# Reading Mutations in a Minibinder for an HxlR-Type Protein

The target is an HTH (helix-turn-helix) hxlR-type domain-containing protein from Actinomycetes. Its binding site is mostly helical and mixes nonpolar, polar and charged side chains.

Target sequence: MTDAGEATDMPSDGVLADCRARLAFDLLGNTWNPVVLWALRHRPSRPGELRVRIGGISPKVLTETLRRLEFNGLVARRAYGGSPPRVDYELTALGRTLLPRIEAFGAWAHAHGDEVMAAQENACAATPSTAAPPSPRPPGSSA

The binder has 66 residues in three helices, and starts as: SNIRQLKRFKRMAETLGLSKEQLKVLRTFAAGLYIHGPATGKEDADEVRKNFNETHKAVEKAIAKA

Structure prediction before any mutation:
């Protein structure tokens, strides 16, 4: 982590620690952050190439995701020479440090996803009330 | 397999009346399965991508309703 030019432990360590915690929450709480980071693991890519590689992401959501990842220091924009300049995105050194965590989360989801989903299915079948599913609630209890 | 689990998540999102909080868990796990599937090389990447996209769409639709 420190080989990235002390970026993760800049002079404002408390702010940097907050940024890392925020990045972790953003990563876990958003489908596209880990997917876009993962799609960039092999090479810099143009947004159009990423859309095709990922599939199912709109151009707007991809642009917003890339901007968020860039803002958080996880990807960098690269202007390749030429006219007009071609713009690619690539992982920063910080962004690359997340790849093993993203992969480990995927492995955990594969190994334990059924257990979590079974718990959700059981909760839906039982409902939050006692053992009986209270299909109708008194009017006004939820609205 | 990740494809089978993705299909399960899609069915759950479509049928169980899950809360937004529960659906966000499905959404996060679906992303994990998508990432893990191609990384293992045991499943076809295009099939994993297709199933992930279908599941994600179903989960987002359910979130909008929840």
């Amino acid at each position: 982590m420190t080989d990235a030019g002390e970026a993760t432990d800049m002079p404002s360590d408390g702010v940097l620690a907050d940024c890392r915690a925020r990045l972790a929450f953003d990563l876990l709480g958003n489908t596209w952050n880990p997917v876009v980071l993962w799609a960039l693991r092999h090479r810099p890519s143009r947004p159009g190439e990423l859309r095709v590689r990922i599939g199912g992401i709109s151009p707007k959501v991809l642009t917003e995701t890339l901007r968020r990842l860039e803002f958080n220091g996880l990807v960098a924009r690269r202007a390749y020479g030429g006219s007009p300049p071609r713009v690619d995105y690539e992982l920063t050194a910080l962004g690359r440090t997340l790849l093993p965590r993203i992969e480990a989360f995927g492995a955990w989801a594969h190994a334990h996803g059924d257990e979590v989903m079974a718990a959700q299915e059981n909760a839906c079948a039982a409902t939050p009330s006692t053992a009986a599913p209270p299909s109708p609630r008194p009017p006004g209890s939820s609205a | 397999s990740n494809i089978r689990q993705l299909k399960r998540f899609k069915r759950m999102a479509e049928t169980l009346g899950l809360s937004k909080e529960q659906l966000k868990v499905l959404r996060t796990f679906a992303a994990g399965l998508y990432i893990h599937g191609p990384a293992t090389g045991k499943e076809d990447a295009d099939e994993v991508r297709k199933n992930f996209n279908e599941t994600h769409k179903a989960v987002e639709k359910a979130i909008a309703k929840a």

All structures and effects on binding described here come from computer prediction, with no laboratory measurement behind them. Each candidate mutates the best binder design so far.

## Candidate 1

Q: Binder A31, in helix 2, rests against target T31. With A to L at position 31, does predicted binding drop?

A: Yes, sharply. No reliable complex emerges, so the cause is uncertain, though leucine's branched bulk may fit poorly here.

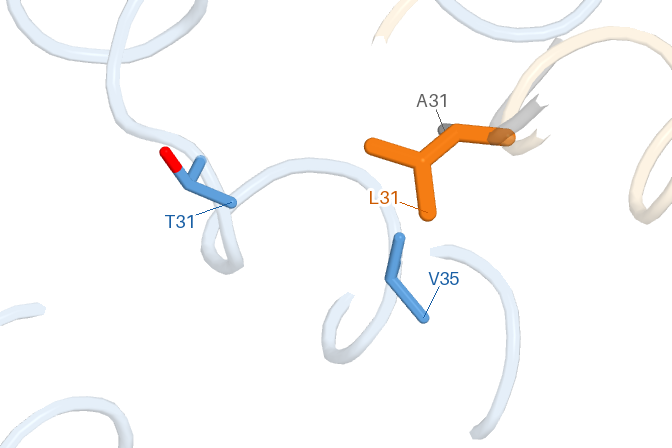
A to L at position 31 near target T31 and V35, with the old side chain gray, the new one orange and target residues blue. Throughout, dashed lines are the polar contacts of just the one model drawn; the text goes by what most predictions agree on, which may be fewer bonds.

## Candidate 2

Q: Binder G32 grazes target F105, G106 and A109. How does G to D at position 32 stack up against the start?

A: Far behind in predicted binding, with no dependable placement. Aspartate probably pushes a charge into a tight, nonpolar space.

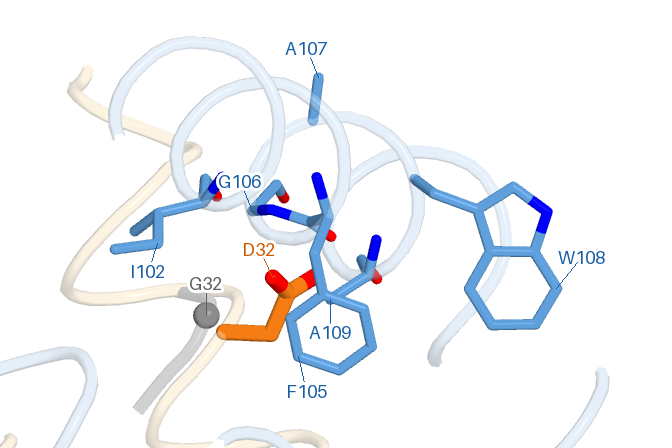
G to D at position 32, overlaid on the earlier design's pose, near target F105, G106 and A109.

## Candidate 3

Q: Binder H36 lies against target G106, A107 and H110. Does H to T at position 36 compromise predicted binding?

A: Yes, severely, and the binder's placement becomes uncertain. Threonine may be too short to cover the surface under the histidine ring.

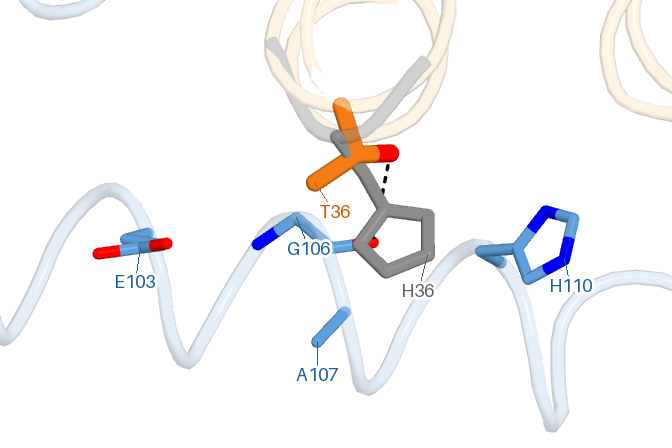
H to T at position 36, with target G106, A107 and H110.

## Candidate 4

Q: Binder L33 leans on target H110. What does L to K at position 33 do to binding?

A: It greatly impairs predicted binding, leaving no trustworthy complex. Partly burying lysine's charge is a plausible cost.

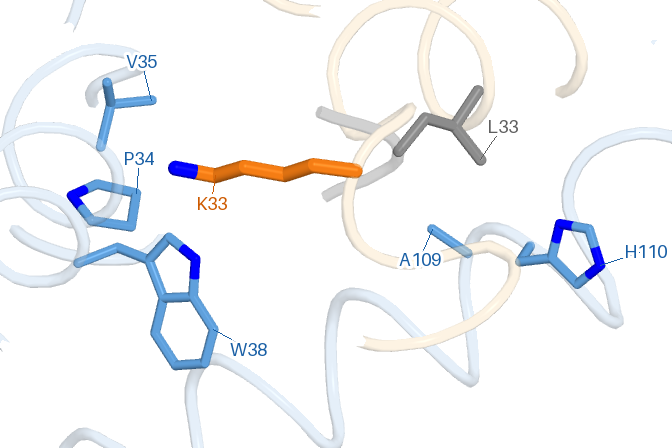
L to K at position 33, overlaid on the earlier design's pose, with target residues including A109 and H110.

## Candidate 5

Q: Binder S1 brushes target H110, binder F9 meets target M117, and binder F29 sits against target W108, A109, G113 and V116. Is combining S to L at position 1, F to R at position 9 and F to Y at position 29 an upgrade?

A: No, it is a large predicted downgrade, without a clear binding arrangement. Added polarity at nonpolar contacts may hurt, but this candidate cannot separate the mutations.

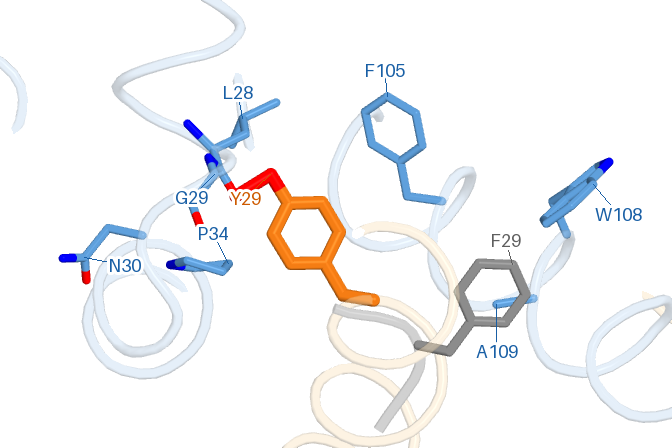
F to Y at position 29, with target residues including F105, W108 and A109.

## Candidate 6

Q: Binder I35 nestles among target P34, W38 and I102. With I to L at position 35, does predicted binding drop?

A: Yes, steeply, and no convincing complex forms. These side chains match in size and differ in branching, which suggests that shape matters here.

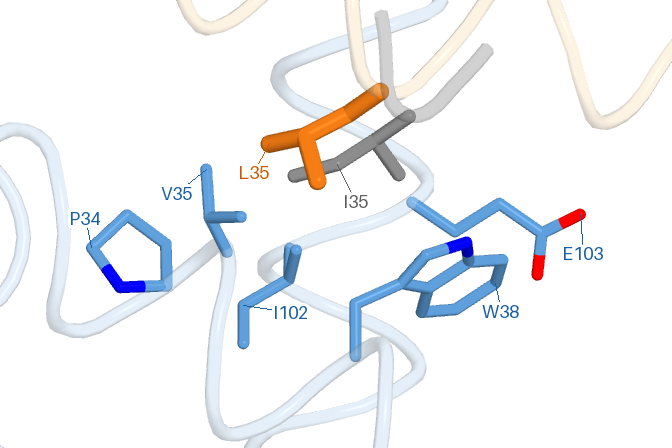
I to L at position 35, with target P34, W38 and I102.

## Candidate 7

Q: Binder F29 touches target W108, A109, G113 and V116. How does F to Y at position 29, alone, stack up against the start?

A: Far behind in predicted binding, with placement unresolved. The added hydroxyl may lack room or a hydrogen-bond partner. This mutation could account for candidate 5, although the others there may also do harm. The start remains the best design so far.

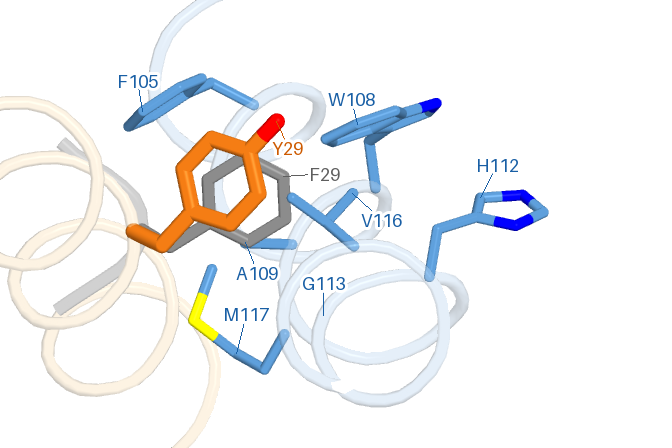
F to Y at position 29, with target W108, A109, G113 and V116.

## Candidate 8

Q: Binder F9, in helix 1, presses on target M117. Does F to I at position 9 compromise predicted binding?

A: No, it is a large improvement and is carried forward. Isoleucine keeps that contact. Binder R4 gains a salt bridge with target D114, while binder Q5 and L26 gain contacts with target M117 and Q120, respectively. The smaller side chain may let its neighbors settle closer.

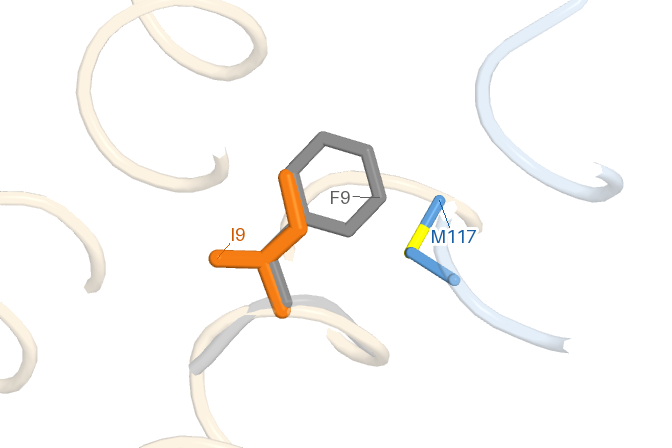
F to I at position 9, beside target M117.

## Candidate 9

Q: Binder P38, in helix 2, has no consistent target contact. What does P to L at position 38 do to binding?

A: It enhances predicted binding and is kept. Leucine reaches target W38, and binder Y34 gains a hydrogen bond to the backbone of target I54. Binder Q5 trades a hydrogen bond with target D114's backbone for one with target H110, while binder L16 eases off target E121. Covering tryptophan probably helps, and removing proline may steady the helix.

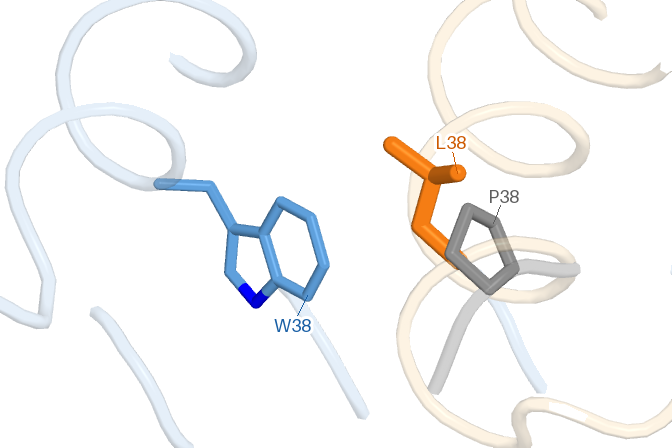
P to L at position 38, beside target W38.

## Candidate 10

Q: Binder Y34 touches target V35 and hydrogen-bonds to target I54's backbone. Is Y to V at position 34 an upgrade?

A: No, it is more of a predicted sidegrade, so tyrosine stays. Valine loses the hydrogen bond and only skims target V35, while binder F52 gains contact with target T31. That bond appears dispensable.

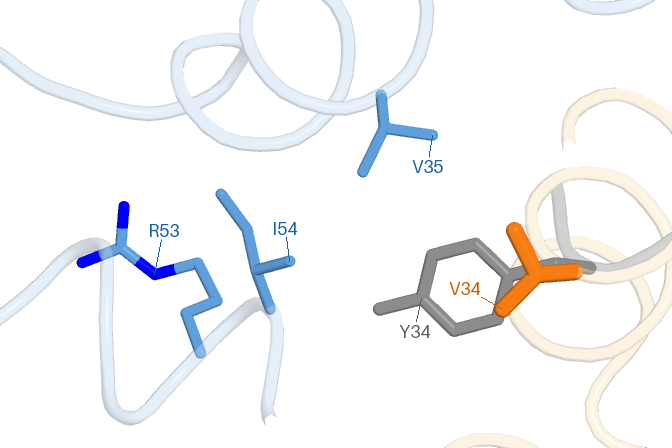
Y to V at position 34, with target V35, R53 and I54.

## Candidate 11

Q: Binder Q22 touches target Q120 and hydrogen-bonds to it through its own backbone. Binder F29 now meets target F105, W108, A109, G113 and V116, and binder A31 meets target T31. With Q to R at position 22, F to I at position 29 and A to M at position 31, does predicted binding drop?

A: No, it climbs, and all three are carried forward. Arginine preserves glutamine's contacts, isoleucine retains only target V116, and methionine spans target T31, P34 and F105. Binder Q5 shifts a hydrogen bond back to target D114's backbone, and binder R49 leaves target I54. Flexible, unbranched methionine may fit where leucine seemingly cannot, but no single mutation can claim the gain.

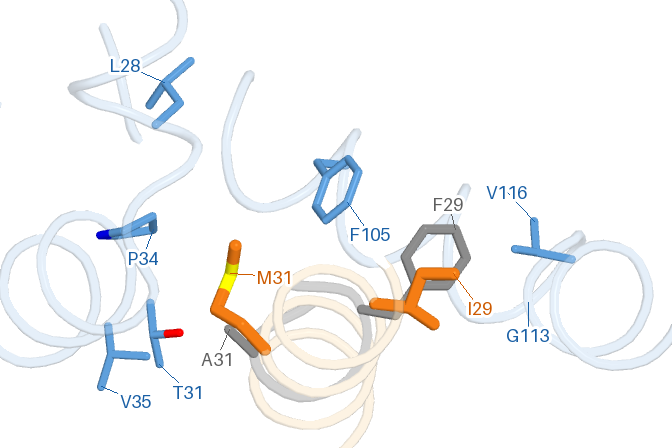
F to I at position 29 and A to M at position 31, with target T31, P34, F105 and V116.

## Candidate 12

Q: Binder Y34 still contacts target V35 and the backbone of target I54. How does Y to L at position 34 stack up against the best design so far?

A: Roughly level in predicted binding, and it is not adopted. Leucine holds target V35 without the hydrogen bond, again suggesting that a nonpolar side chain suffices.

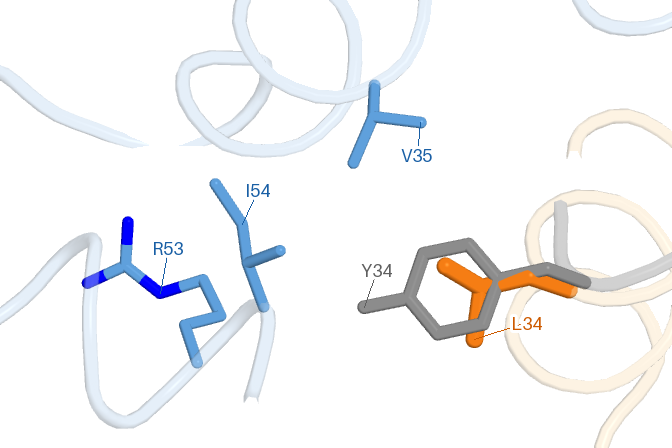
Y to L at position 34, with target V35, R53 and I54.

## Candidate 13

Q: Binder L16 grazes target E121 and C124, binder L38 covers target W38, and binder N53, in helix 3, meets target loop residue G56. Does combining L to K at position 16, L to F at position 38 and N to E at position 53 compromise predicted binding?

A: Yes, and none is kept. Lysine brushes only target E121, phenylalanine touches target W38 and R53, and glutamate stays on target G56. Binder R49 regains target I54. These contacts neither explain the decline nor single out a mutation.

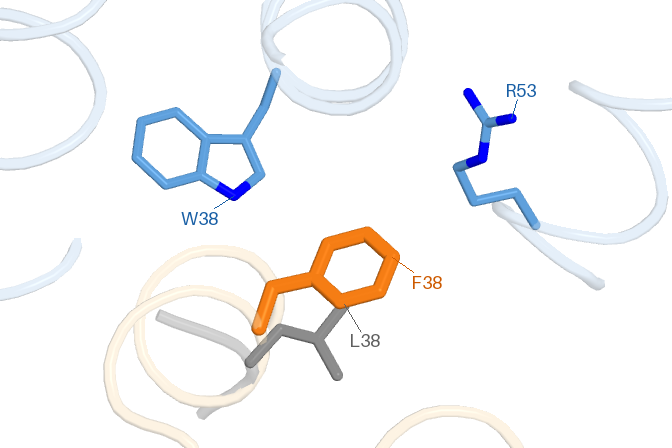
L to F at position 38, with target W38 and R53.

## Candidate 14

Q: Binder N2 rests on target H110 and hydrogen-bonds to it. What does N to S at position 2 do to binding?

A: It leaves predicted binding about unchanged, and asparagine stays. Serine loses the bond and most of the contact. Near the chain's end, water may readily replace that interaction.

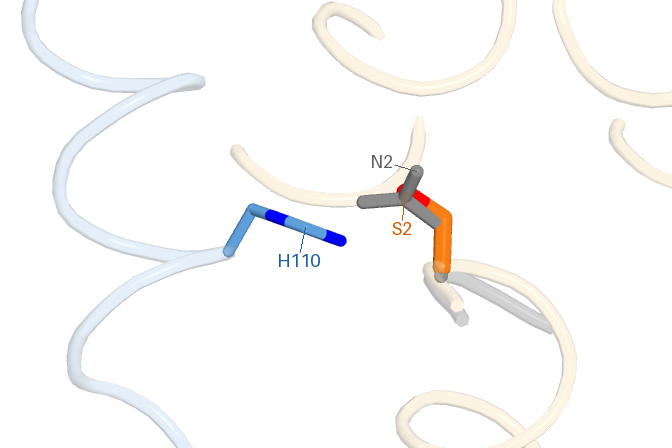
N to S at position 2, beside target H110.

## Candidate 15

Q: Binder I9 sits against target M117. Is I to M at position 9 an upgrade?

A: No, the prediction is a sidegrade, so isoleucine remains. Methionine keeps the contact, and binder Q5 adds one with target G113. Either nonaromatic, hydrophobic side chain seems to fit.

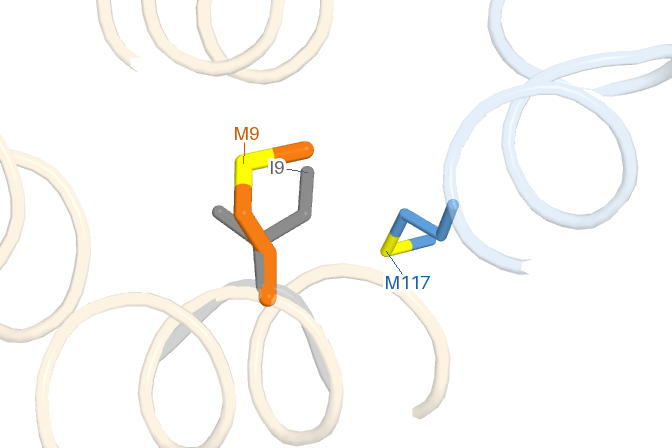
I to M at position 9, beside target M117.

## Candidate 16

Q: Binder G32 lightly touches target F105, G106 and A109. With G to L at position 32, does predicted binding drop?

A: Yes, it drops, so glycine stays. Leucine presses on target F105 and A109, but binder T28 loses target F105, and binder M31 exchanges target P34 for target W32. Binder Q5 also rearranges its hydrogen bonds. As with aspartate, added bulk probably disturbs closely packed helices.

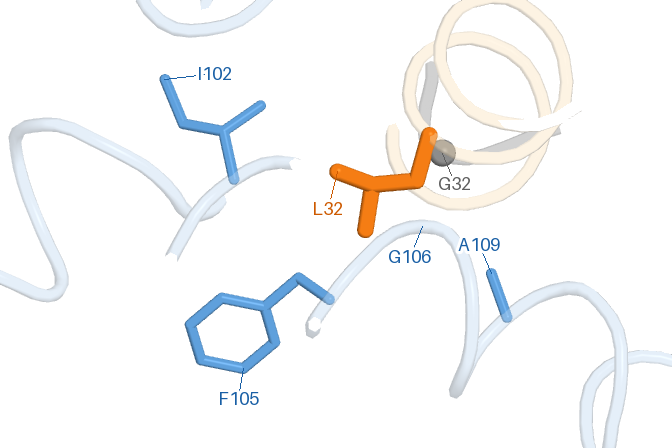
G to L at position 32, with target I102, F105, G106 and A109.

## What this target wants

Candidate 11 is the best overall, with predicted binding far better than the start. It carries F to I at position 9, Q to R at position 22, F to I at position 29, A to M at position 31 and P to L at position 38.

Final sequence: SNIRQLKRIKRMAETLGLSKERLKVLRTIAMGLYIHGLATGKEDADEVRKNFNETHKAVEKAIAKA

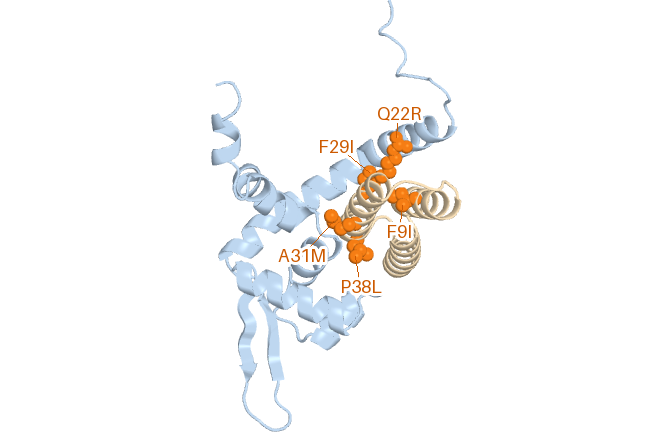
The whole final complex, with the target pale blue, the binder pale orange and side chains that differ from the start as orange spheres.

The predictions favor a closely fitted, largely nonpolar helix 2 in the binder. That means tiny G32 against the target helix, L33 and H36 by target H110, and I35 and L38 on target W38. Binder I29 on target V116 and binder M31 on target T31, P34 and F105 are favored as a set with R22.

In helix 1, they favor isoleucine or methionine at position 9 against target M117, near binder R8's salt bridges to target D114 and E121. Binder position 34 accepts tyrosine, valine or leucine, and position 2 accepts asparagine or serine. Helix 3 places F52 and H56 on target W32, though neither is varied here.

In the designs tried, the predictions disfavor bulk or charge at binder position 32, tyrosine at 29, leucine at 31 or 35, lysine at 33 and threonine at 36. At the center of this site, they favor side chains that match its shape as well as its chemistry.